# Mutating a minibinder against a Rhodoferax antitoxin-domain protein

The surface this binder covers is a largely hydrophobic patch of helices, bordered by strands that carry serines and aspartates. It belongs to an antitoxin Xre/MbcA/ParS-like toxin-binding domain-containing protein from Rhodoferax. The binder, a helical protein of 64 residues, meets it mainly with its second and third helices.

Target sequence: MQQLVPPSVPPFAMQLPGLSMAGAILRQMTWAGHAAPRSTAGWQDDQQFVALMNAYRSSGGLARAQEVLALFVRRGGPDVATLARWVVQRDVLSFDWHTDSWMPLFQFDPTDMHPLPQLRPVLAELAGVYSAWELAEWFTEPNAWLHGATPADQLGCDAAGVLDAARADRFVANG

Starting binder: MVSRRQLLRALAGPDLSTRIVLALLAEHARKNRHRRSPASVEADEEVVREALGEAAETVIEFMR

Co-folded model of the target and the binder:
């Protein structure tokens, strides 16, 4: 499996030329603006992220926002303003871990890096009932409406099924 | 002229993903301000206003 991300699953430390200034700004923003106390279960938070990262491996993995932008450049995709608009409008799935915004790569068409069009209705169904982290987990969890398959693996081939699963789980969550 | 410190202050919202992508946008826009088309300027400013409302003006000034 090639060309969705670098051939190996690189550490997030794979650096993007020209974005180091943005990285410095993001570090300052995180240190200066954080107010949340560190969890006494900080090791469990890391464990949860590792589990999520592993769960996404079969559908293309995770990338930080700056790594997604590098893929945009390499593949002739859209620009930073377009990615920012998608994040602002909740048209793409992203979640926070430590100082980074992480994006599952299954949601992007690898040829032009646009979000799969069938993604938007699924996000719209669940945005009111799940946090970004919970939504990221939902896409990796075996789903009874999908006969045990995960939404991330099925979105490309059974968009209607994934939407039905989202509607069912929204109904249950609203209880 | 708006400094990076002022930019960071204007972006000090609770949603880290939005803060990250707006910081990336603002730095890219400022770095390339001498070659930006009017359409690109308008698009960038629209994104910032949508995300930040009244706080957008400091970020927009940084981008100019």
């Amino acid at each position: 499996m090639q060309q969705l991300v670098p051939p190996s699953v690189p550490p997030f430390a794979m650096q993007l030329p020209g974005l180091s200034m943005a990285g410095a700004i993001l570090r300052q923003m995180t240190w200066a603006g954080h107010a949340a106390p560190r969890s006494t279960a900080g090791w469990q938070d890391d464990q949860q992220f590792v589990a999520l990262m592993n769960a996404y491996r079969s559908s293309g993995g995770l990338a930080r926002a700056q790594e997604v932008l590098a893929l945009f450049v390499r593949r002739g995709g859209p620009d930073v303003a377009t990615l920012a608009r998608w994040v602002v409008q909740r048209d793409v799935l992203s979640f926070d871990w430590h100082t980074d915004s992480w994006m599952p790569l299954f949601q992007f068409d690898p040829t032009d890096m646009h979000p799969l069009p069938q993604l938007r209705p699924v996000l719209a169904e669940l945005a009111g009932v799940y946090s970004a982290w919970e939504l990221a987990e939902w896409f990796t969890e075996p789903n009874a409406w999908l006969h045990g398959a995960t939404p991330a693996d099925q979105l490309g081939c059974d968009a209607a099924g994934v939407l039905d699963a989202a509607r069912a789980d929204r109904f249950v969550a609203n209880g | 002229m708006v400094s990076r410190r002022q930019l960071l202050r204007a972006l000090a919202g609770p949603d880290l993903s939005t803060r990250i992508v707006l910081a990336l946008l603002a730095e890219h826009a400022r770095k390339n301000r001498h070659r930006r088309s009017p359409a690109s300027v308008e698009a960038d400013e629209e994104v910032v206003r949508e995300a930040l409302g009244e706080a957008a003006e400091t970020v927009i000034e940084f981008m100019r």

All structures and binding outcomes here come from computation, and none has been measured. Each mutant is made from and compared with the current lead, the best design so far.

## Val47 to Leu

Q: How is binding affected by changing Val47 to Leu?

A: Positively, by prediction. On helix 3, Val47 rests against target Ala84 and Arg85. Leucine keeps those contacts and also reaches target Val88, so it probably covers more nonpolar surface. This mutant becomes the current lead.

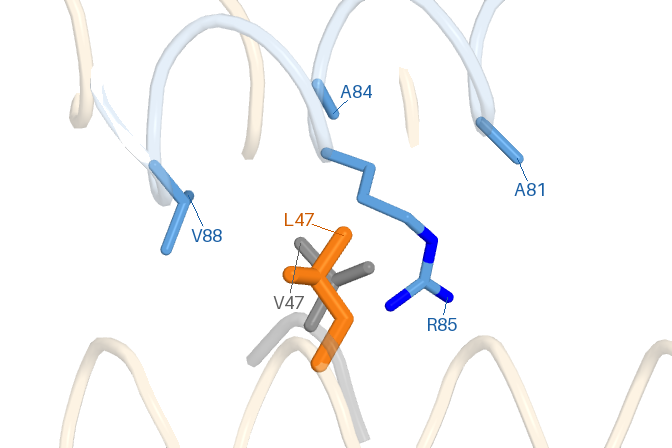
Val47 to Leu, with the old side chain gray, the new one orange, and target Ala81, Ala84, Arg85 and Val88 blue. Dashes in these pictures mark polar contacts in a single prediction; the text counts only contacts that most of the models share.

## Ser17 to Arg and Leu24 to Pro

Q: Does changing Ser17 to Arg and Leu24 to Pro weaken binding?

A: Yes, predicted binding falls sharply. Ser17 hydrogen-bonds to target Ser94, Asp96 and Ser101, whereas arginine loses those bonds and brings its positive charge near target Arg90. Position 24 trades target Ala22 and Leu69 for Val80, and the binder shifts. Proline may also distort helix 2, so either mutation could be responsible.

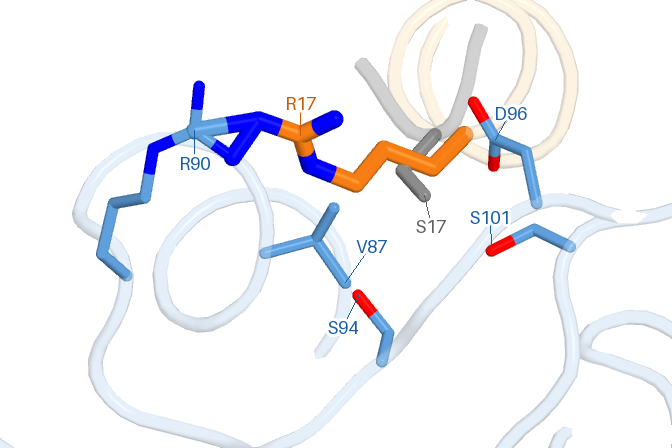
Ser17 to Arg, with target Val87, Arg90, Ser94, Asp96 and Ser101.

## Arg4 to Val and Leu22 to Trp

Q: Imagine a binder that differs from the current lead only by Arg4 to Val and Leu22 to Trp. How would its affinity compare?

A: Its predicted affinity is much lower. In the lead, Arg4 on helix 1 lies against target Met21, and Leu22 on helix 2 grazes target Ala84 and Val88. The mutant cannot be placed reliably on the target, so there are no new contacts to explain the loss.

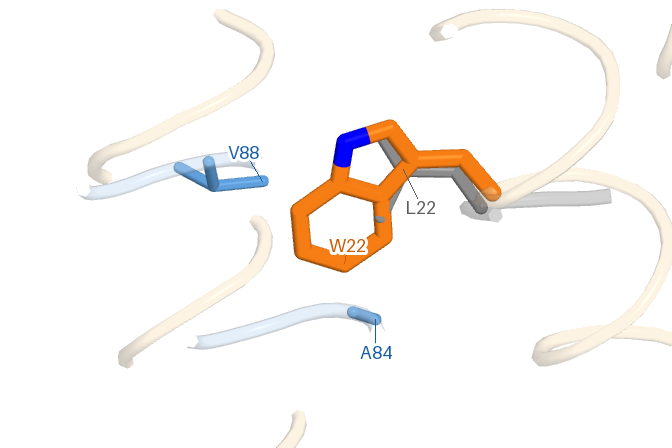
Leu22 to Trp, overlaid on the earlier design's pose, with target Ala84 and Val88.

## Glu50 to Gln

Q: How is binding affected by changing Glu50 to Gln?

A: It isn't, really, according to the prediction. Both side chains lean from helix 3 onto target Val88, which suggests that the charge matters little here. The lead keeps its glutamate.

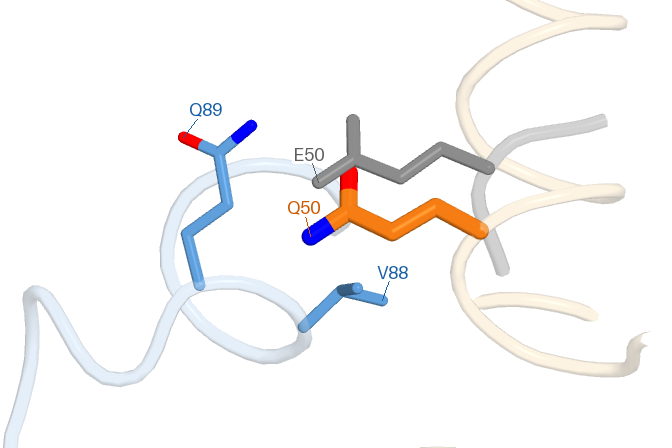
Glu50 to Gln, beside target Val88 and Gln89.

## Leu52 to Ala

Q: Does changing Leu52 to Ala weaken binding?

A: Yes, it is predicted to. Neither residue has a lasting target contact from this spot on helix 3, yet binder Leu8, Arg19 and Ile20 lose touch with target Gln28, Met29 and Leu26, respectively. The leucine may support the binder's own fold, holding those residues in place.

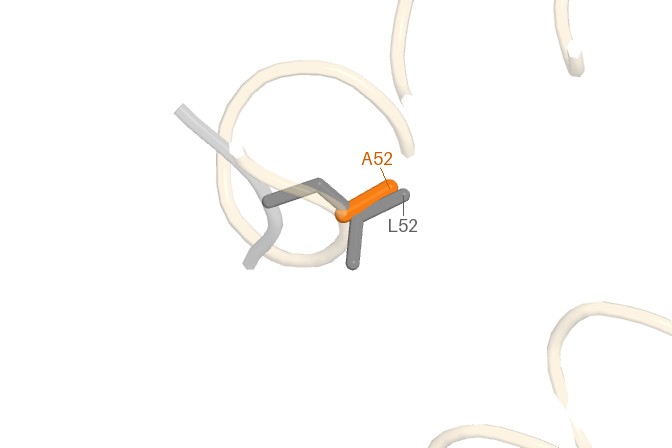
Leu52 to Ala, with no target residue near enough to draw.

## Arg4 to Ile and Asp15 to His

Q: Imagine the current lead with just Arg4 to Ile and Asp15 to His. How would its affinity compare?

A: Its computed affinity is far lower. Arg4 touches target Met21 in the lead, while Asp15, in the loop before helix 2, has no consistent partner. No dependable bound structure emerges for the mutant, and the effects of the two mutations cannot be separated.

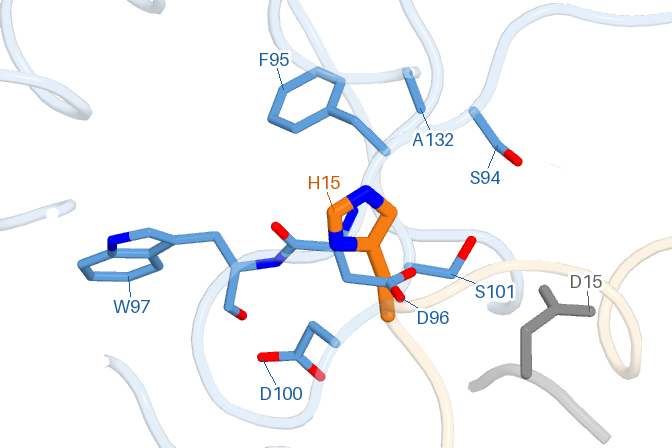
Asp15 to His, overlaid on the earlier design's pose, with target residues including Ser94, Asp96 and Ser101.

## Lys31 to Arg

Q: How is binding affected by changing Lys31 to Arg?

A: Hardly at all, as modelled. Lys31 on helix 2 only brushes target Ser20, and arginine only brushes target Gly18. Keeping the same charge at the rim of the interface plausibly changes little, and lysine stays.

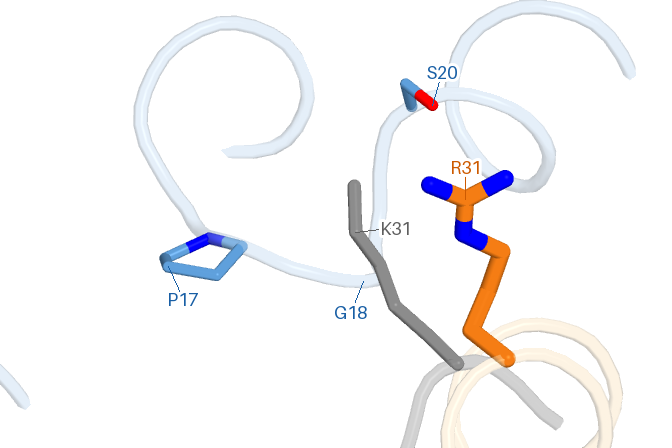
Lys31 to Arg, near target Pro17, Gly18 and Ser20.

## Ile20 to Val

Q: Does changing Ile20 to Val weaken binding?

A: No, it strengthens predicted binding. Ile20 on helix 2 contacts target Leu26, Asp100 and Ser101, and valine retains only Ser101. Lost contacts do not explain a gain, though a smaller side chain may sit more easily beside the polar strand. Val20 joins Leu47 in the current lead.

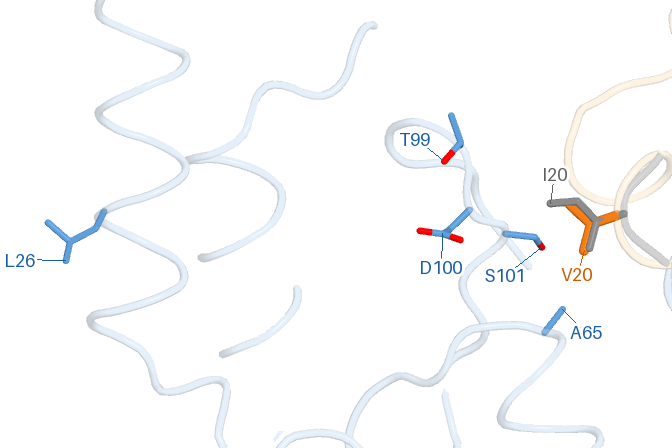
Ile20 to Val, with target residues including Leu26, Asp100 and Ser101.

## Asp15 to Lys

Q: Suppose the only change to the current lead is Asp15 to Lys. How would affinity compare?

A: It is predicted to be much lower. In this lead, Asp15 forms a salt bridge with target Arg90, despite lying near the negative target Asp96. Lysine replaces that bridge with a likely repulsion from Arg90. Binder Ser17 also loses its hydrogen bonds to target Ser94, Asp96 and Ser101.

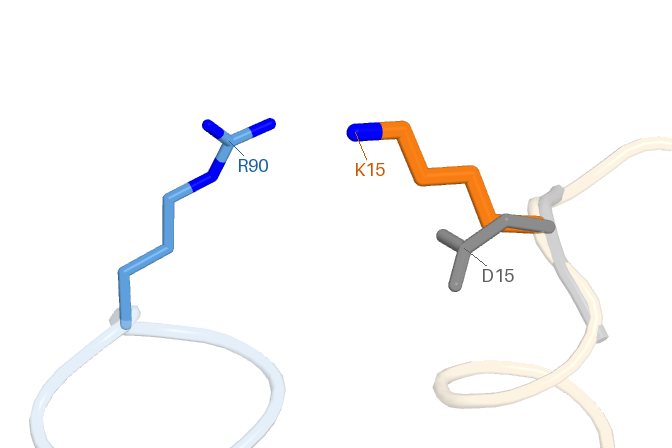
Asp15 to Lys beside target Arg90, with the old binder superimposed on the new pose.

## Leu16 to Ser and Ser17 to Leu

Q: How is binding affected by changing Leu16 to Ser and Ser17 to Leu?

A: Negatively, in the model. Position 16 gives up packing against target Asp96, Thr99 and Asp100 for hydrogen bonds to Asp96 and Ser101. Position 17 loses its side-chain hydrogen bonds and instead lies against target Val87, Ser101 and Met103, with a backbone bond to Ser101. The original order seems to suit the strands better.

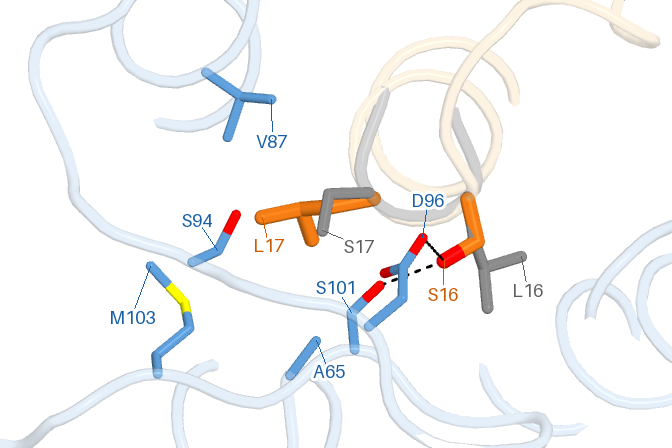
Leu16 to Ser and Ser17 to Leu near target Val87, Asp96, Ser101 and Met103, with the old binder superimposed on the new pose.

## Leu47 to Ile

Q: Does changing Leu47 to Ile weaken binding?

A: No, computed binding looks unaffected. Isoleucine keeps target Ala84 and Arg85 and exchanges Val88 for Ala81, apparently covering the target helix about as well. The lead retains leucine.

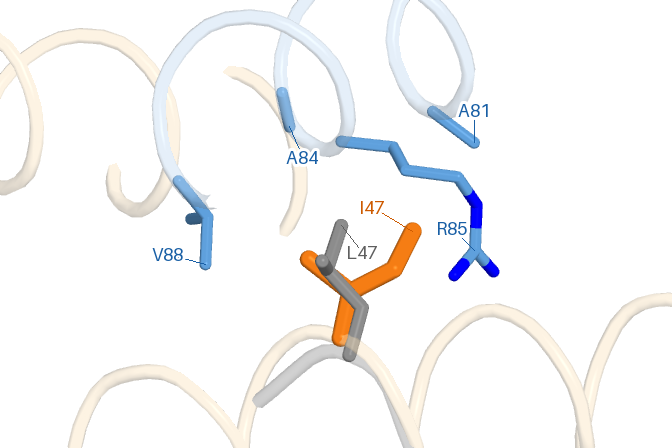
Leu47 to Ile by target Ala81, Ala84, Arg85 and Val88, with the old binder superimposed on the new pose.

## Asp15 to Ala

Q: Picture the current lead altered only by Asp15 to Ala. How would its affinity compare?

A: Far lower affinity is predicted. Alanine has no stable target contact, so the salt bridge to target Arg90 disappears, and binder Ser17 loses its bond to target Ser101. Since alanine adds no charge, losing the aspartate appears costly even without the repulsion that lysine brings.

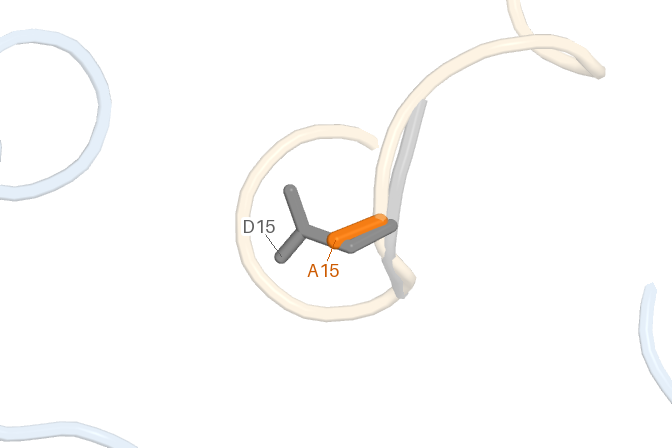
Asp15 to Ala, with the old binder superimposed on the new pose and no target residue near enough to draw.

## Ala43 to Ser and Glu50 to Gln

Q: How is binding affected by changing Ala43 to Ser and Glu50 to Gln?

A: Positively, as computed. Ala43 on helix 3 scarcely reaches target Arg85, whereas serine hydrogen-bonds to it. Position 50 stays against target Val88. Glu50 to Gln alone is neutral in an earlier lead, which points to the serine as the likelier cause. Both mutations are carried forward.

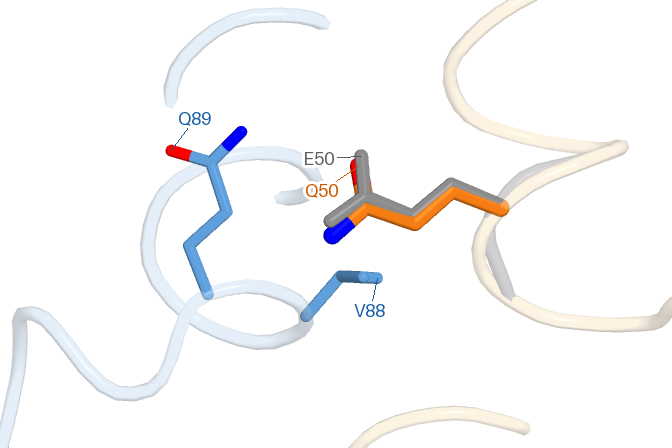
Glu50 to Gln by target Val88 and Gln89, with the old binder superimposed on the new pose.

## Ser17 to Tyr

Q: Does changing Ser17 to Tyr weaken binding?

A: Yes, severely, by prediction. Serine bonds to target Ser94, Asp96 and Ser101, while the tyrosine mutant has no trustworthy placement. Tyrosine also has a hydroxyl, but its ring is probably too large to put that group in the same spot.

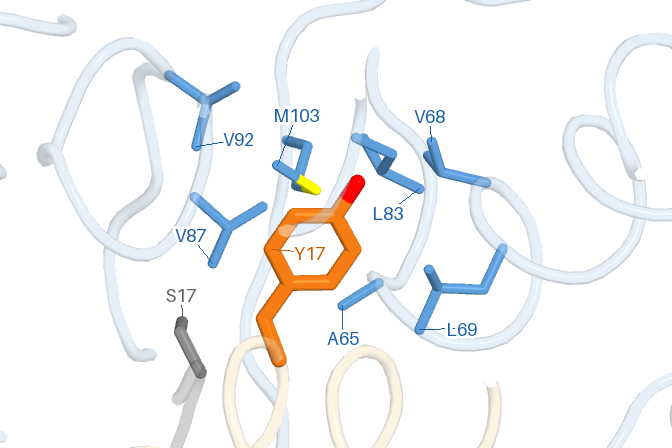
Ser17 to Tyr, with target residues including Leu69, Leu83, Val87 and Met103.

## Ser17 to Gly

Q: Imagine a binder that differs from the current lead only by Ser17 to Gly. How would its affinity compare?

A: Its modelled affinity is lower. Glycine makes a backbone hydrogen bond to target Asp96 but cannot replace serine's side-chain bonds. Small size alone seems insufficient here, and glycine may also loosen the start of helix 2.

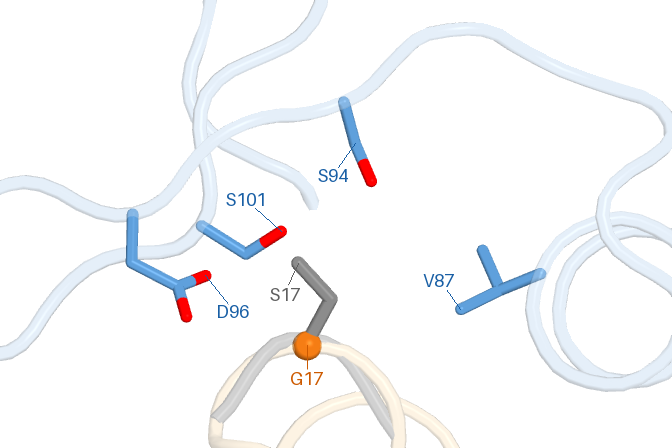
Ser17 to Gly, with target Val87, Ser94, Asp96 and Ser101.

## Glu27 to Arg

Q: How is binding affected by changing Glu27 to Arg?

A: Negatively, the prediction says. Glu27 on helix 2 sits against target Met21 and Ala22, while arginine finds no regular partner. The lost packing may be the reason, and an acid generally suits the start of a helix, where those target residues lie.

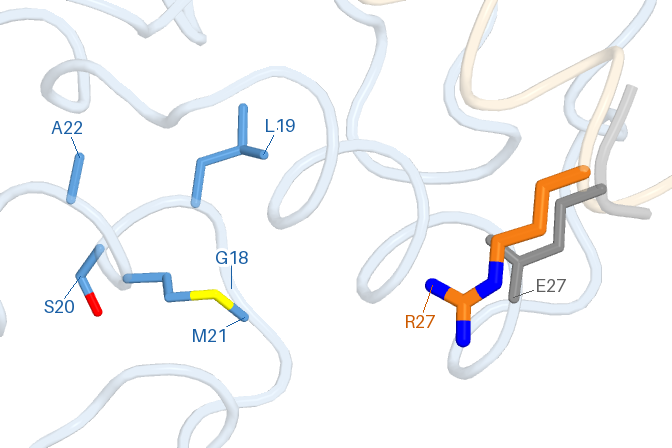
Glu27 to Arg, beside target Gly18 through Ala22.

## Leu7 to Asp and Leu24 to Met

Q: Does changing Leu7 to Asp and Leu24 to Met weaken binding?

A: No, it is expected to strengthen it. Leu7 on helix 1 only skims target Ile25, and aspartate makes no lasting contact. Leu24 meets target Leu19, Ala22 and Gln66, whereas methionine settles among Ala65, Gln66, Leu69 and Val80.

The binder shifts, and its Leu16 and Ser17 gain backbone hydrogen bonds to target Asp96, while its Leu8 leaves target Ile25 and Gln28. Flexible methionine may allow a better fit, but neither mutation is tested alone. Both enter the current lead.

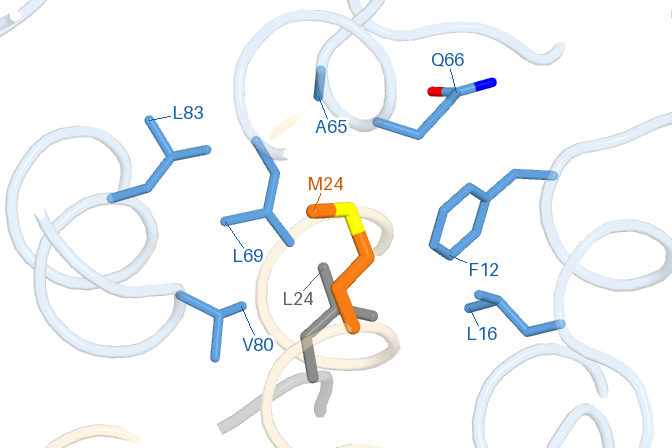
Leu24 to Met, with target residues including Ala65, Gln66, Leu69 and Val80.

## Met24 to Trp

Q: Suppose the current lead changes only by Met24 to Trp. How would its affinity compare?

A: It is computed to be much lower. Tryptophan keeps target Ala65, Gln66 and Leu69 but loses Val80. Binder Leu25 also leaves Val80, and binder Val20 leaves target Ser101. The rigid ring may unseat helix 2, outweighing a new contact between binder Arg19 and target Trp31.

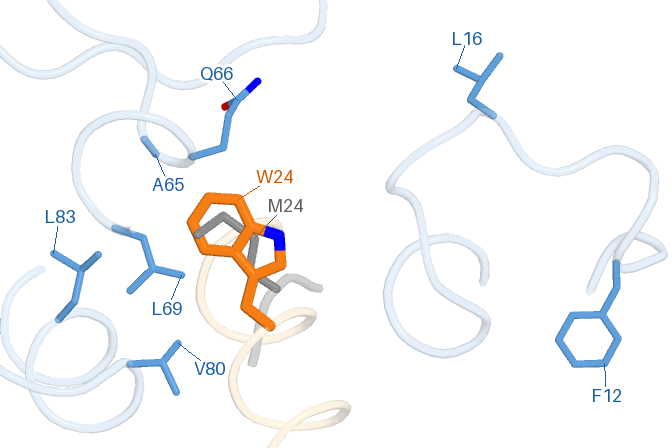
Met24 to Trp, with target residues including Ala65, Gln66, Leu69 and Val80.

## The final design

The best design overall combines Leu7 to Asp, Ile20 to Val, Leu24 to Met, Ala43 to Ser, Val47 to Leu and Glu50 to Gln. It is predicted to bind far better than the start, and its interface is modelled with confidence.

Final sequence: MVSRRQDLRALAGPDLSTRVVLAMLAEHARKNRHRRSPASVESDEELVRQALGEAAETVIEFMR

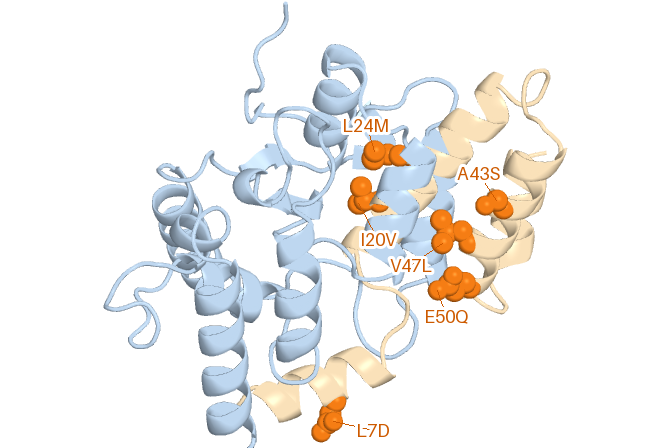
The whole final complex, with the target pale blue, the binder pale orange and the side chains that differ from the start as orange spheres.

## What this target wants from a binder

At the target's strands, the predictions favor a small polar anchor: binder Ser17, bonded to target Ser94, Asp96 and Ser101, with binder Leu16 packed alongside. They also favor aspartate at binder position 15, although its salt bridge to target Arg90 appears only in some leads and is not among the final contacts.

Along helix 2, they favor hydrophobic side chains of moderate size, with valine at 20 and methionine at 24. Binder Val21 and Leu25 add packing around target Ala84, though neither is varied. On helix 3, leucine or isoleucine suits position 47, serine at 43 appears useful for bonding to target Arg85, and position 50 accepts glutamate or glutamine.

The predictions argue against enlarging or removing the side chain of binder Ser17, replacing Asp15, putting tryptophan at 24 or arginine at 27, and trimming Leu52, which seems to matter without contacting the target itself.